Engineer: The target is mitochondrial glutaredoxin-related protein 5 from Pancrustacea: MAGLIRQVFRSNFTQRLPVALAQSHRFFSAEGNAPQTFTKEVLQKLVNTNKVVVFMKGNPEAPRCGFSNAVVQILRMHGVQYDAHDVLQSDELREKIKEFSEWPTIPQVFINGEFVGGCDILLQIHQSGDLIEELKKVGIESLLLQEANETDNKKEGK

The starting binder is a 121-residue nanobody: QVQLQESGGGLVQPGGSLRLSCAASGFTFRKADMSWVRQAPGEGREWVSSIGGRFNITWYADSVKGRFTIARDNVKNTLYLLMDSLKSDDTAVYYCAKGGGGPDLGVFRYWGQGTQVTVSS

Folding the sequences together gives this model.
Amino acid sequence: MAGLIRQVFRSNFTQRLPVALAQSHRFFSAEGNAPQTFTKEVLQKLVNTNKVVVFMKGNPEAPRCGFSNAVVQILRMHGVQYDAHDVLQSDELREKIKEFSEWPTIPQVFINGEFVGGCDILLQIHQSGDLIEELKKVGIESLLLQEANETDNKKEGK
Amino acid sequence: QVQLQESGGGLVQPGGSLRLSCAASGFTFRKADMSWVRQAPGEGREWVSSIGGRFNITWYADSVKGRFTIARDNVKNTLYLLMDSLKSDDTAVYYCAKGGGGPDLGVFRYWGQGTQVTVSS
């Protein structure tokens, strides 16, 4: 067994070491022998890792299609933190997430582990205000709601 | 187990109307996107319309837009297709399917058995 430890990164000596250790255990097992399989059970766990999970082309800093970019911009306007998965990194993920959601296009948005829609749906519920209500159900107050409440005149309100 | 059962098909004259129903069970209906798909004699399946699960957002194939209306009743777990101004080209078996998003039929894994619509003078 070749015990190569990849300690290339050293940032702060107090708190960065555990990431490397976790990487080496997972890294060796996942890379050595079997391809990642995106079963329904694996995908269900993946969409449950955060309140909002997005499958997109590219990443939030560099979307690789206009539809993925639109979803990123909508979620930014609402101030939503989310997990993003770049389907261009895995053809299997790209096809299996479509089977999982029963939706044929990318991007795909999940809220509280439930498929909400792609770019078209997200845009429409953004415009109708329904997205504010969906985010509220999972404890996320949209920045757009906060801004609307704050644009009144003084603090005199009734 | 997912079950979908269509009904409401029949023989109708051109210009007539029909309402199709699809009774759904075995899943949380109100959360699922739902679709109508049709198959004309000797042809492949053709997506007709979809309706969103959480939101009443609808999509239609160009061939039926303005004539067909998709609707759902989340209390009765029933999907509807109201078909107006029927033409002979609308003659097909109509299927209810779980899923949405338009003409890519590869995402539909659960289908009903279909109901026949025949438009004939």
């Amino acid at each position: 067994m070749a015990g190569l430890i990849r300690q290339v990164f050293r940032s702060n000596f107090t708190q960065r070491l555990p990431v490397a250790l976790a990487q080496s255990h997972r890294f060796f097992s996942a890379e050595g022998n079997a391809p990642q399989t995106f079963t329904k059970e694996v995908l269900q766990k993946l969409v449950n890792t955060n309140k909002v999970v997005v499958f997109m082309k590219g990443n939030p800093e560099a979307p690789r299609c206009g539809f993925s970019n639109a979803v990123v911009q909508i979620l930014r306007m609402h101030g939503v933190q989310y997990d993003a998965h770049d389907v261009l990194q895995s053809d299997e993920l790209r096809e299996k997430i479509k089977e999982f959601s029963e939706w044929p296009t990318i991007p795909q948005v999940f809220i509280n582990g439930e498929f909400v829609g792609g770019c078209d749906i997200l845009l429409q519920i953004h415009q109708s205000g329904d997205l504010i209500e969906e985010l509220k159900k999972v404890g996320i107050e949209s920045l757009l709601l906060q801004e609307a409440n704050e644009t009144d005149n003084k603090k005199e309100g009734k | 187990q997912v079950q979908l059962q269509e009904s409401g098909g029949g023989l109708v004259q051109p210009g007539g109307s029909l309402r199709l129903s699809c009774a759904a069970s075995g899943f949380t209906f109100r959360k699922a996107d739902m679709s109508w798909v049709r198959q004309a004699p000797g042809e492949g399946r053709e997506w007709v319309s979809s309706i969103g699960g959480r939101f009443n957002i609808t999509w239609y194939a160009d061939s039926v837009k303005g004539r067909f209306t998709i609707a759902r009743d989340n209390v009765k777990n029933t999907l509807y297709l109201l078909m107006d101004s029927l033409k002979s080209d609308d003659t097909a078996v109509y299927y209810c399917a779980k899923g949405g998003g338009g003409p890519d039929l590869g995402v539909f894994r659960y289908w009903g058995q279909g109901t026949q619509v025949t438009v004939s003078s």

How does it sit on the target?

Analyst: Every structure and binding effect here is computed, not measured. Numbering runs sequentially along each chain, without an antibody scheme.

In the binder's CDR2, Phe55, Ile57 and Trp59 cover a largely hydrophobic patch that includes target Trp103, Val116, Ile121 and Ile125. Binder Lys31, Arg54 and Lys98 form salt bridges with target Glu114, Glu134 and Glu102, respectively. CDR3 lies along the target's Glu102 to Pro104 loop.

Engineer: Binder Trp59 rests on target Trp103 and Ile121 and hydrogen-bonds to Asp120. Does p.Trp59Ile show enhanced affinity over the start?

Analyst: No, predicted affinity is comparable, so the start remains the running best. Ile59 makes no lasting contact, but binder Val107 now reaches target Trp103, which may compensate.

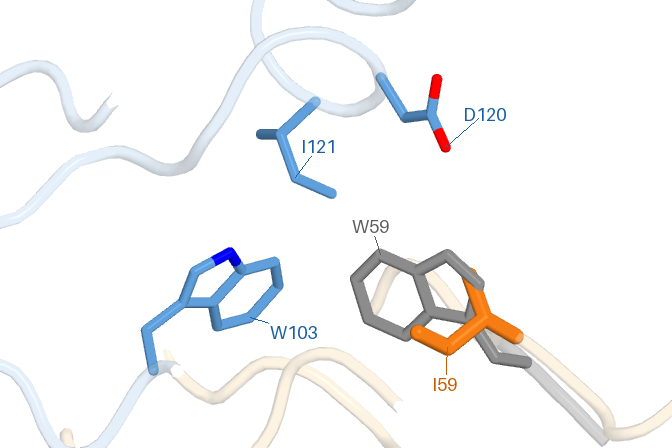
The p.Trp59Ile site, with the old side chain gray, the new one orange, and target Trp103, Asp120 and Ile121 blue. Throughout, dashed lines are the polar contacts of just the one model drawn; the text counts only contacts that most of the models share.

Engineer: Asp33 in CDR1 lies against target Trp103. In what direction, if any, would p.Asp33Thr move binding?

Analyst: Upward, by prediction, making this the running best. Thr33 only grazes that tryptophan, so added contact doesn't explain it. Removing a charge beside the ring may make burial less costly.

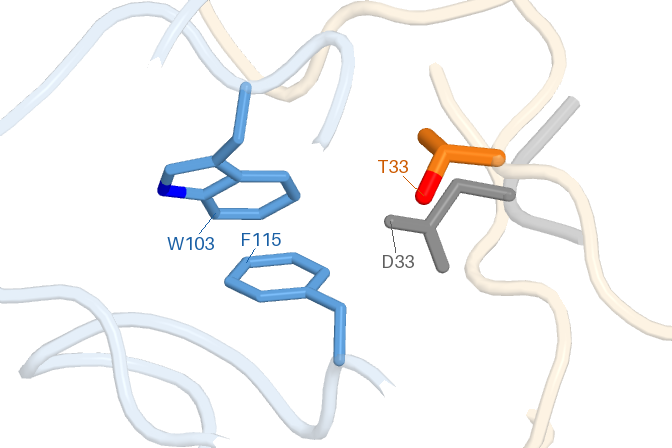
The p.Asp33Thr site with target Trp103 and Phe115.

Engineer: Gly99 in CDR3 just brushes target Glu102. I'm worried p.Gly99Ala might wreck binding. Should I be?

Analyst: Yes, binding is predicted to worsen greatly, and no reliable pose emerges. The loop may need a backbone shape or tight spacing that only glycine allows.

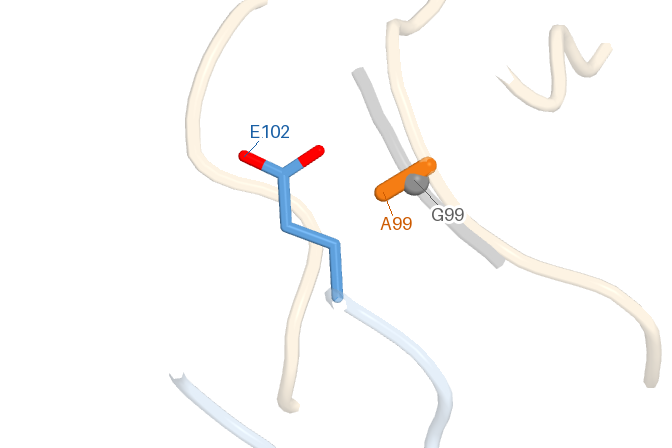
The p.Gly99Ala site with target Glu102.

Engineer: Gly52 in CDR2 has no consistent contact with the target. Might p.Gly52Phe be expected to bind more poorly?

Analyst: No, it is expected to bind far better, and it joins Thr33 in the running best. The ring nestles among target Trp103, Phe115, Val116, Gly117 and Ile121, while binder Arg54 gains contact with target Val116. Phenylalanine probably fills a hydrophobic hollow that glycine leaves empty.

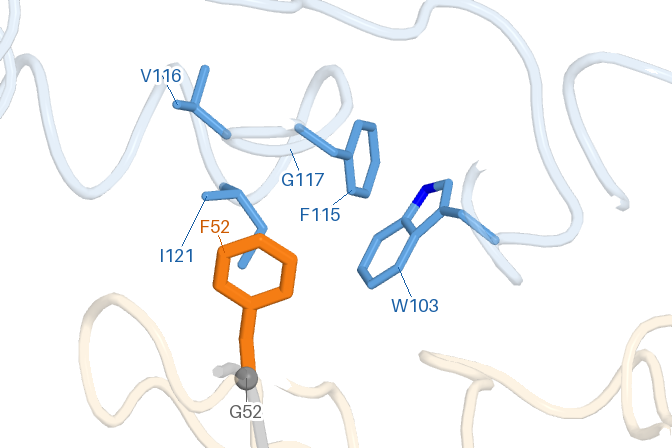
The p.Gly52Phe site with target Trp103, Phe115, Val116, Gly117 and Ile121.

Engineer: Binder Phe55 now touches target Val116, Ile121, Ile125 and Glu134. Could p.Phe55Lys boost binding?

Analyst: No, predicted binding falls sharply. Lys55 trades those contacts for a salt bridge with target Asp130, which apparently cannot repay the lost hydrophobic packing.

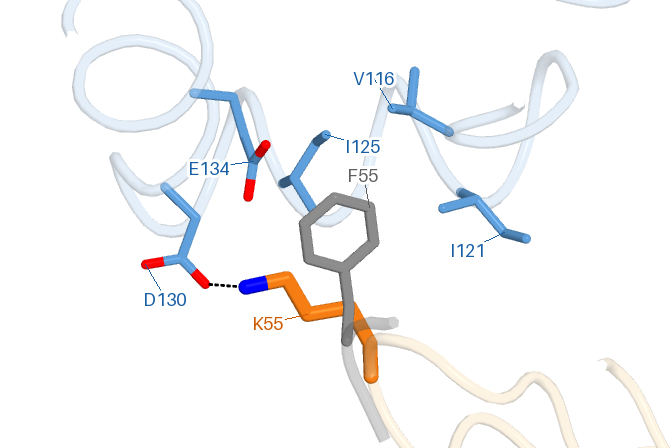
The p.Phe55Lys site with target Val116, Ile121, Ile125, Asp130 and Glu134.

Engineer: With binder Phe55 back on that patch, how does p.Phe55Pro alter recognition of the target?

Analyst: Modelled recognition becomes far worse, with no dependable pose. Proline removes the aromatic ring and restricts the backbone, and either could hurt.

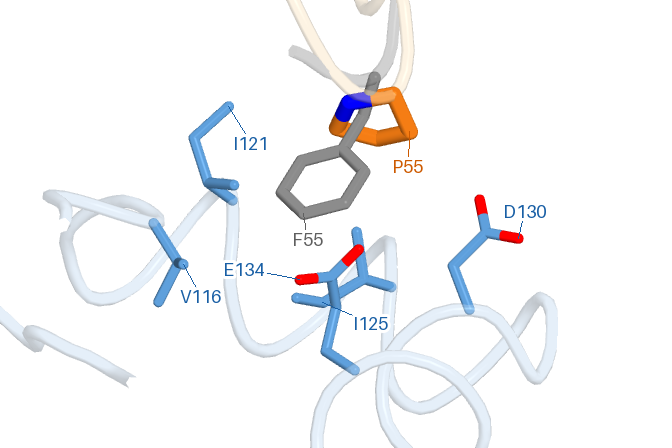
The p.Phe55Pro variant laid onto the earlier pose, with target Val116, Ile121, Ile125 and Glu134.

Engineer: Binder Arg54 pairs with target Glu114 and Glu134 and touches Val116, while binder Ile57 sits on target Ile121 and Gln124. Does p.Arg54Glu/p.Ile57Leu show enhanced affinity over the running best?

Analyst: No, predicted affinity is greatly diminished, and the binder's placement is uncertain. Glu54 would plausibly repel both target glutamates, though its effect can't be separated from that of the leucine.

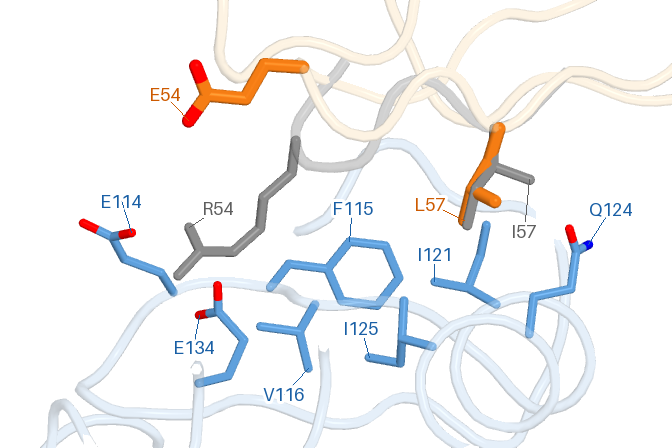
The p.Arg54Glu/p.Ile57Leu variant laid onto the earlier pose, with target Glu114, Val116, Ile121, Gln124 and Glu134.

Engineer: Binder Phe52 contacts target Trp103, Ile121 and the Phe115 to Gly117 strand. Which way, if any, would p.Phe52Tyr move binding?

Analyst: Steeply downward in the prediction. Tyr52 hydrogen-bonds to the backbone of target Phe115 and Val116 and still touches both and Ile121, but loses Trp103 and Gly117. Binder Arg54 and Lys98 also lose packing against target Val116 and Glu102, respectively. Accommodating the hydroxyl may pull the ring out of its best position.

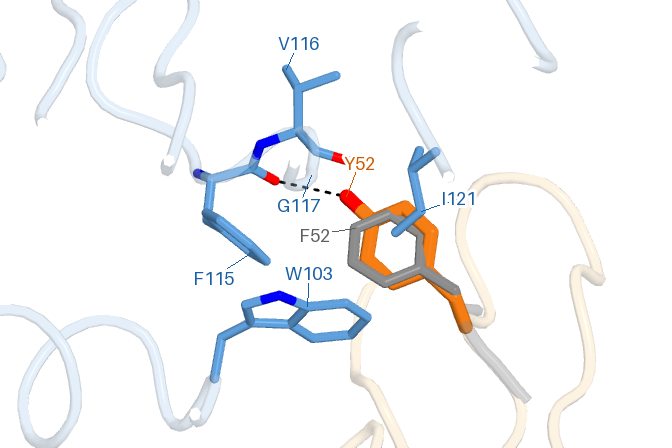
The p.Phe52Tyr site with target Trp103, Phe115, Val116, Gly117 and Ile121.

Engineer: So binder Phe52 stays in its hollow, and Ile57 on target Ile121 and Gln124. Should I worry that p.Phe52Leu/p.Ile57Val might wreck binding?

Analyst: Yes, binding is predicted to be far worse. Leu52 reaches only target Ile121, and Val57 merely skims target Ile121, Gln124 and Ile125. Binder Arg54 comes off target Val116, and binder Phe55 off target Ile121. Two smaller side chains probably underfill the patch, but neither can be blamed alone.

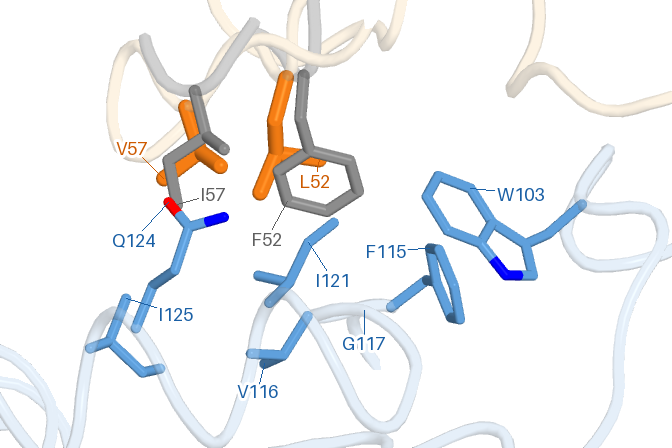
The p.Phe52Leu/p.Ile57Val sites with target Trp103, Phe115, Val116, Ile121, Gln124 and Ile125.

Engineer: Binder Lys98, in CDR3, lies against target Glu102 and forms a salt bridge with it. Might p.Lys98Asn bind more poorly?

Analyst: Yes, much poorer binding is expected. The short, neutral asparagine hardly reaches that glutamate, and binder Arg109 ends up near target Lys40, a like charge. Losing the salt bridge is the likeliest cause.

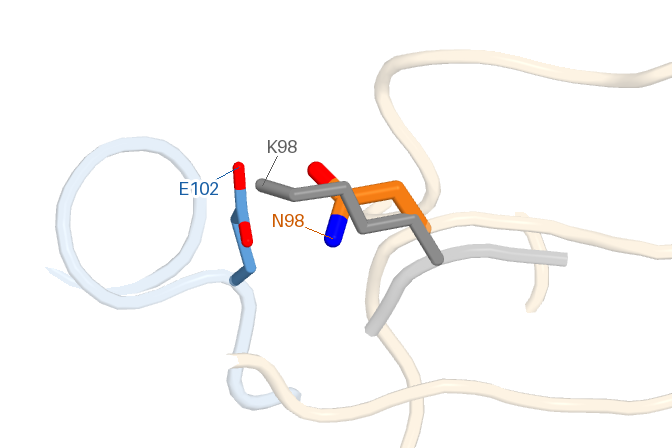
The p.Lys98Asn site with target Glu102.

Engineer: Binder Phe55 and Ile57 together cover target Val116, Ile121, Gln124, Ile125 and Glu134. Could p.Phe55Asn/p.Ile57Trp boost binding?

Analyst: No, computed binding drops heavily, with no trustworthy pose. Asparagine may give up hydrophobic contact while tryptophan crowds the target helix, but their shares are unknown.

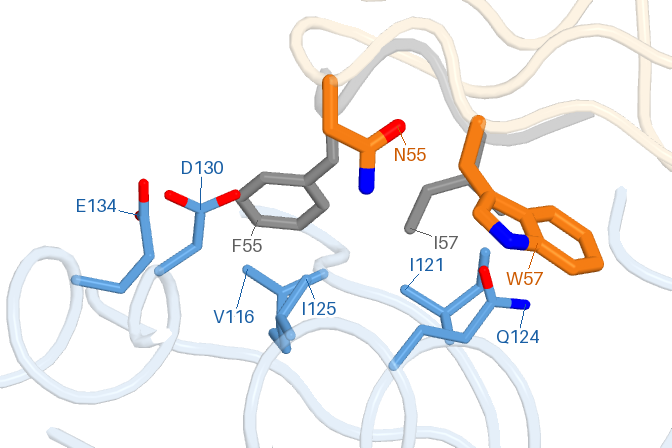
The p.Phe55Asn/p.Ile57Trp variant laid onto the earlier pose, with target Val116, Ile121, Gln124 and Ile125.

Engineer: Take binder Ile57 alone, against target Ile121 and Gln124. How does p.Ile57Met alter recognition?

Analyst: Predicted recognition worsens. Met57 keeps both contacts, but binder Phe52 loses target Gly117. Flexible methionine may brace the neighbouring residues less well than branched isoleucine.

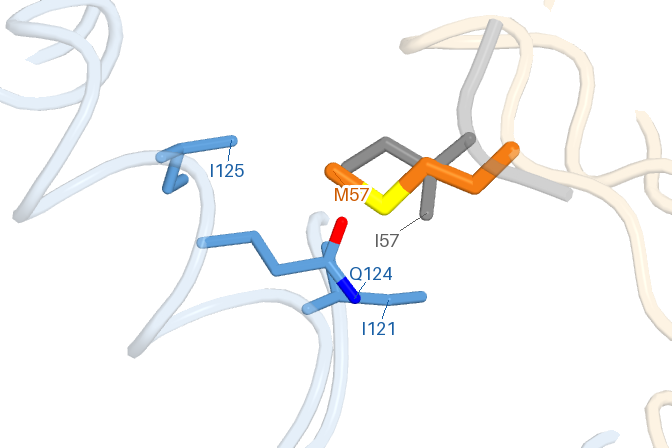
The p.Ile57Met site with target Ile121, Gln124 and Ile125.

Engineer: Binder Phe52 still spans target Trp103, Ile121 and the strand between them. Does p.Phe52Asn enhance affinity over the running best?

Analyst: No, modelled affinity is diminished. Asn52 touches only target Ile121. Binder Trp59 gains a hydrogen bond to target Asp120, while binder Arg54 loses target Val116. A small polar group presumably can't fill the hollow as phenylalanine does.

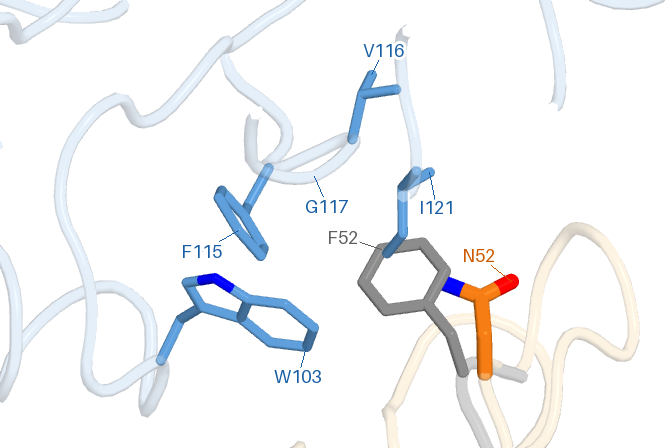
The p.Phe52Asn site with target Trp103, Phe115, Val116, Gly117 and Ile121.

Engineer: Neither Gly53 in CDR2 nor Leu105 in CDR3 holds a stable target contact. In what direction, if any, would p.Gly53Ile/p.Leu105Ile move binding?

Analyst: Upward, by prediction, and both mutations enter the running best. Neither isoleucine makes a lasting contact. Binder Lys31 and Thr33 gain packing against target Glu114 and Trp103, respectively, while binder Arg54 leaves target Val116 and nears the like charge of target Lys137. The loops may settle differently, but the contacts don't clearly explain the gain, and neither mutation is isolated.

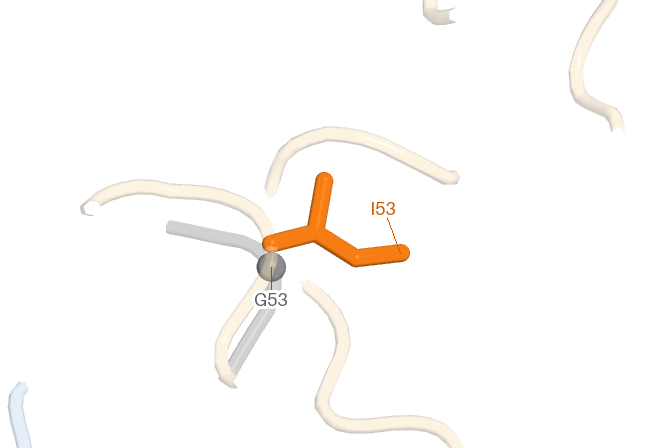
The p.Gly53Ile site, with no target residue near enough to draw.

Engineer: Gly101 in CDR3 lightly touches target Trp103 and Pro104. I'm worried p.Gly101Leu might wreck binding. Should I be?

Analyst: Yes, to the extent that binding is predicted to worsen. Leu101 presses against both residues, but binder Thr33 loses target Trp103 and binder Phe52 loses target Gly117. Although binder Arg54 moves clear of target Lys137, the added bulk seems to unsettle more useful packing.

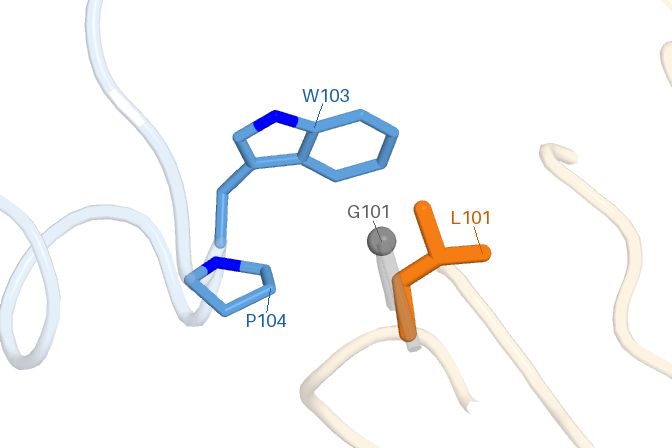
The p.Gly101Leu site with target Trp103 and Pro104.

Engineer: Binder Phe55 still covers target Val116, Ile121, Ile125 and Glu134. Might p.Phe55Leu bind more poorly?

Analyst: Yes, far poorer binding is expected. Leu55 only grazes target Ile125 and Asp130, and binder Phe52 loses target Trp103, Phe115 and Gly117. Hydrophobicity alone seems insufficient, and the two rings may support each other.

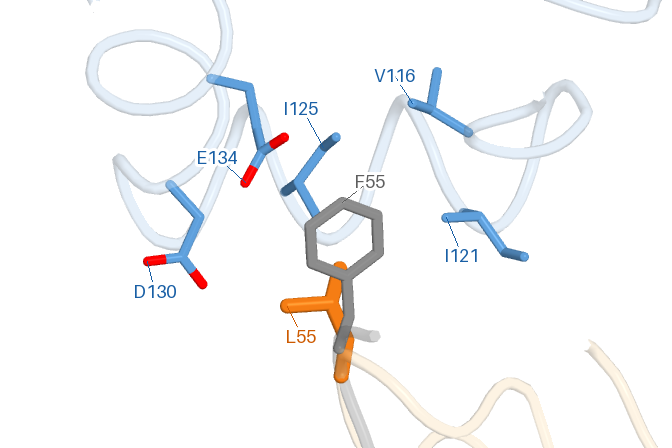
The p.Phe55Leu site with target Val116, Ile121, Ile125, Asp130 and Glu134.

Engineer: Binder Ile57 remains against target Ile121 and Gln124. Could p.Ile57Asn boost binding?

Analyst: No, predicted binding is greatly reduced. Asn57 keeps target Ile121 and hydrogen-bonds to Gln124, but binder Phe52 loses target Trp103 and Gly117, and binder Phe55 loses target Val116. As with methionine, replacing the isoleucine appears to loosen its neighbours.

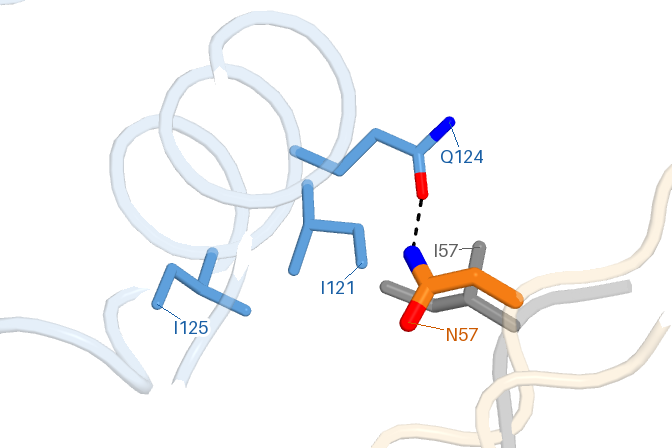
The p.Ile57Asn site with target Ile121, Gln124 and Ile125.

Engineer: Which design comes out best overall?

Analyst: The one carrying p.Asp33Thr/p.Gly52Phe/p.Gly53Ile/p.Leu105Ile. It is predicted to bind far better than the start, with a confidently modelled interface.

Its sequence is: QVQLQESGGGLVQPGGSLRLSCAASGFTFRKATMSWVRQAPGEGREWVSSIFIRFNITWYADSVKGRFTIARDNVKNTLYLLMDSLKSDDTAVYYCAKGGGGPDIGVFRYWGQGTQVTVSS

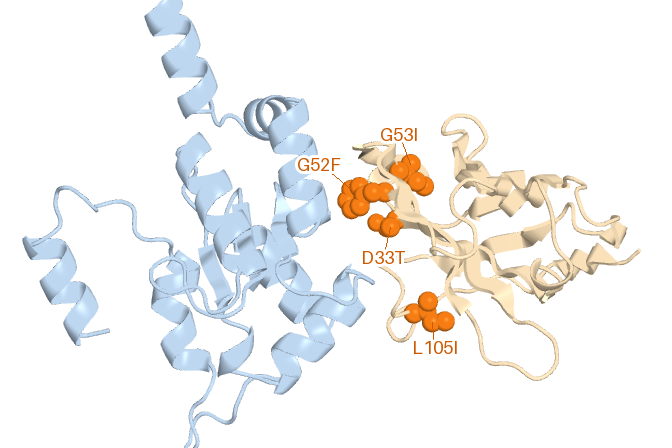
The whole final complex, with the target pale blue, the binder pale orange, and side chains that differ from the start as orange spheres.

Engineer: What does this target want from a binder?

Analyst: The predictions favor a closely fitted hydrophobic CDR2. That means phenylalanine at 52 between target Trp103, the Phe115 to Gly117 strand and Ile121, phenylalanine at 55 over target Val116, Ile121 and Ile125, and isoleucine at 57 against target Ile121 and Gln124. Binder position 59 looks more forgiving, at least in the starting design.

Around that core, they favor positive binder residues facing target glutamates: Lys98 with Glu102 most clearly, and on less direct evidence Arg54 with Glu114 and Glu134, and Lys31 with Glu114. They also favor threonine over aspartate at binder position 33, and isoleucines at 53 and 105 as a pair.

They argue against enlarging binder Gly99 or Gly101, which flank Gly100 and its backbone hydrogen bond to target Glu102. They also disfavor smaller or more polar side chains in the CDR2 core, where even designs that gain a hydrogen bond or salt bridge fare worse.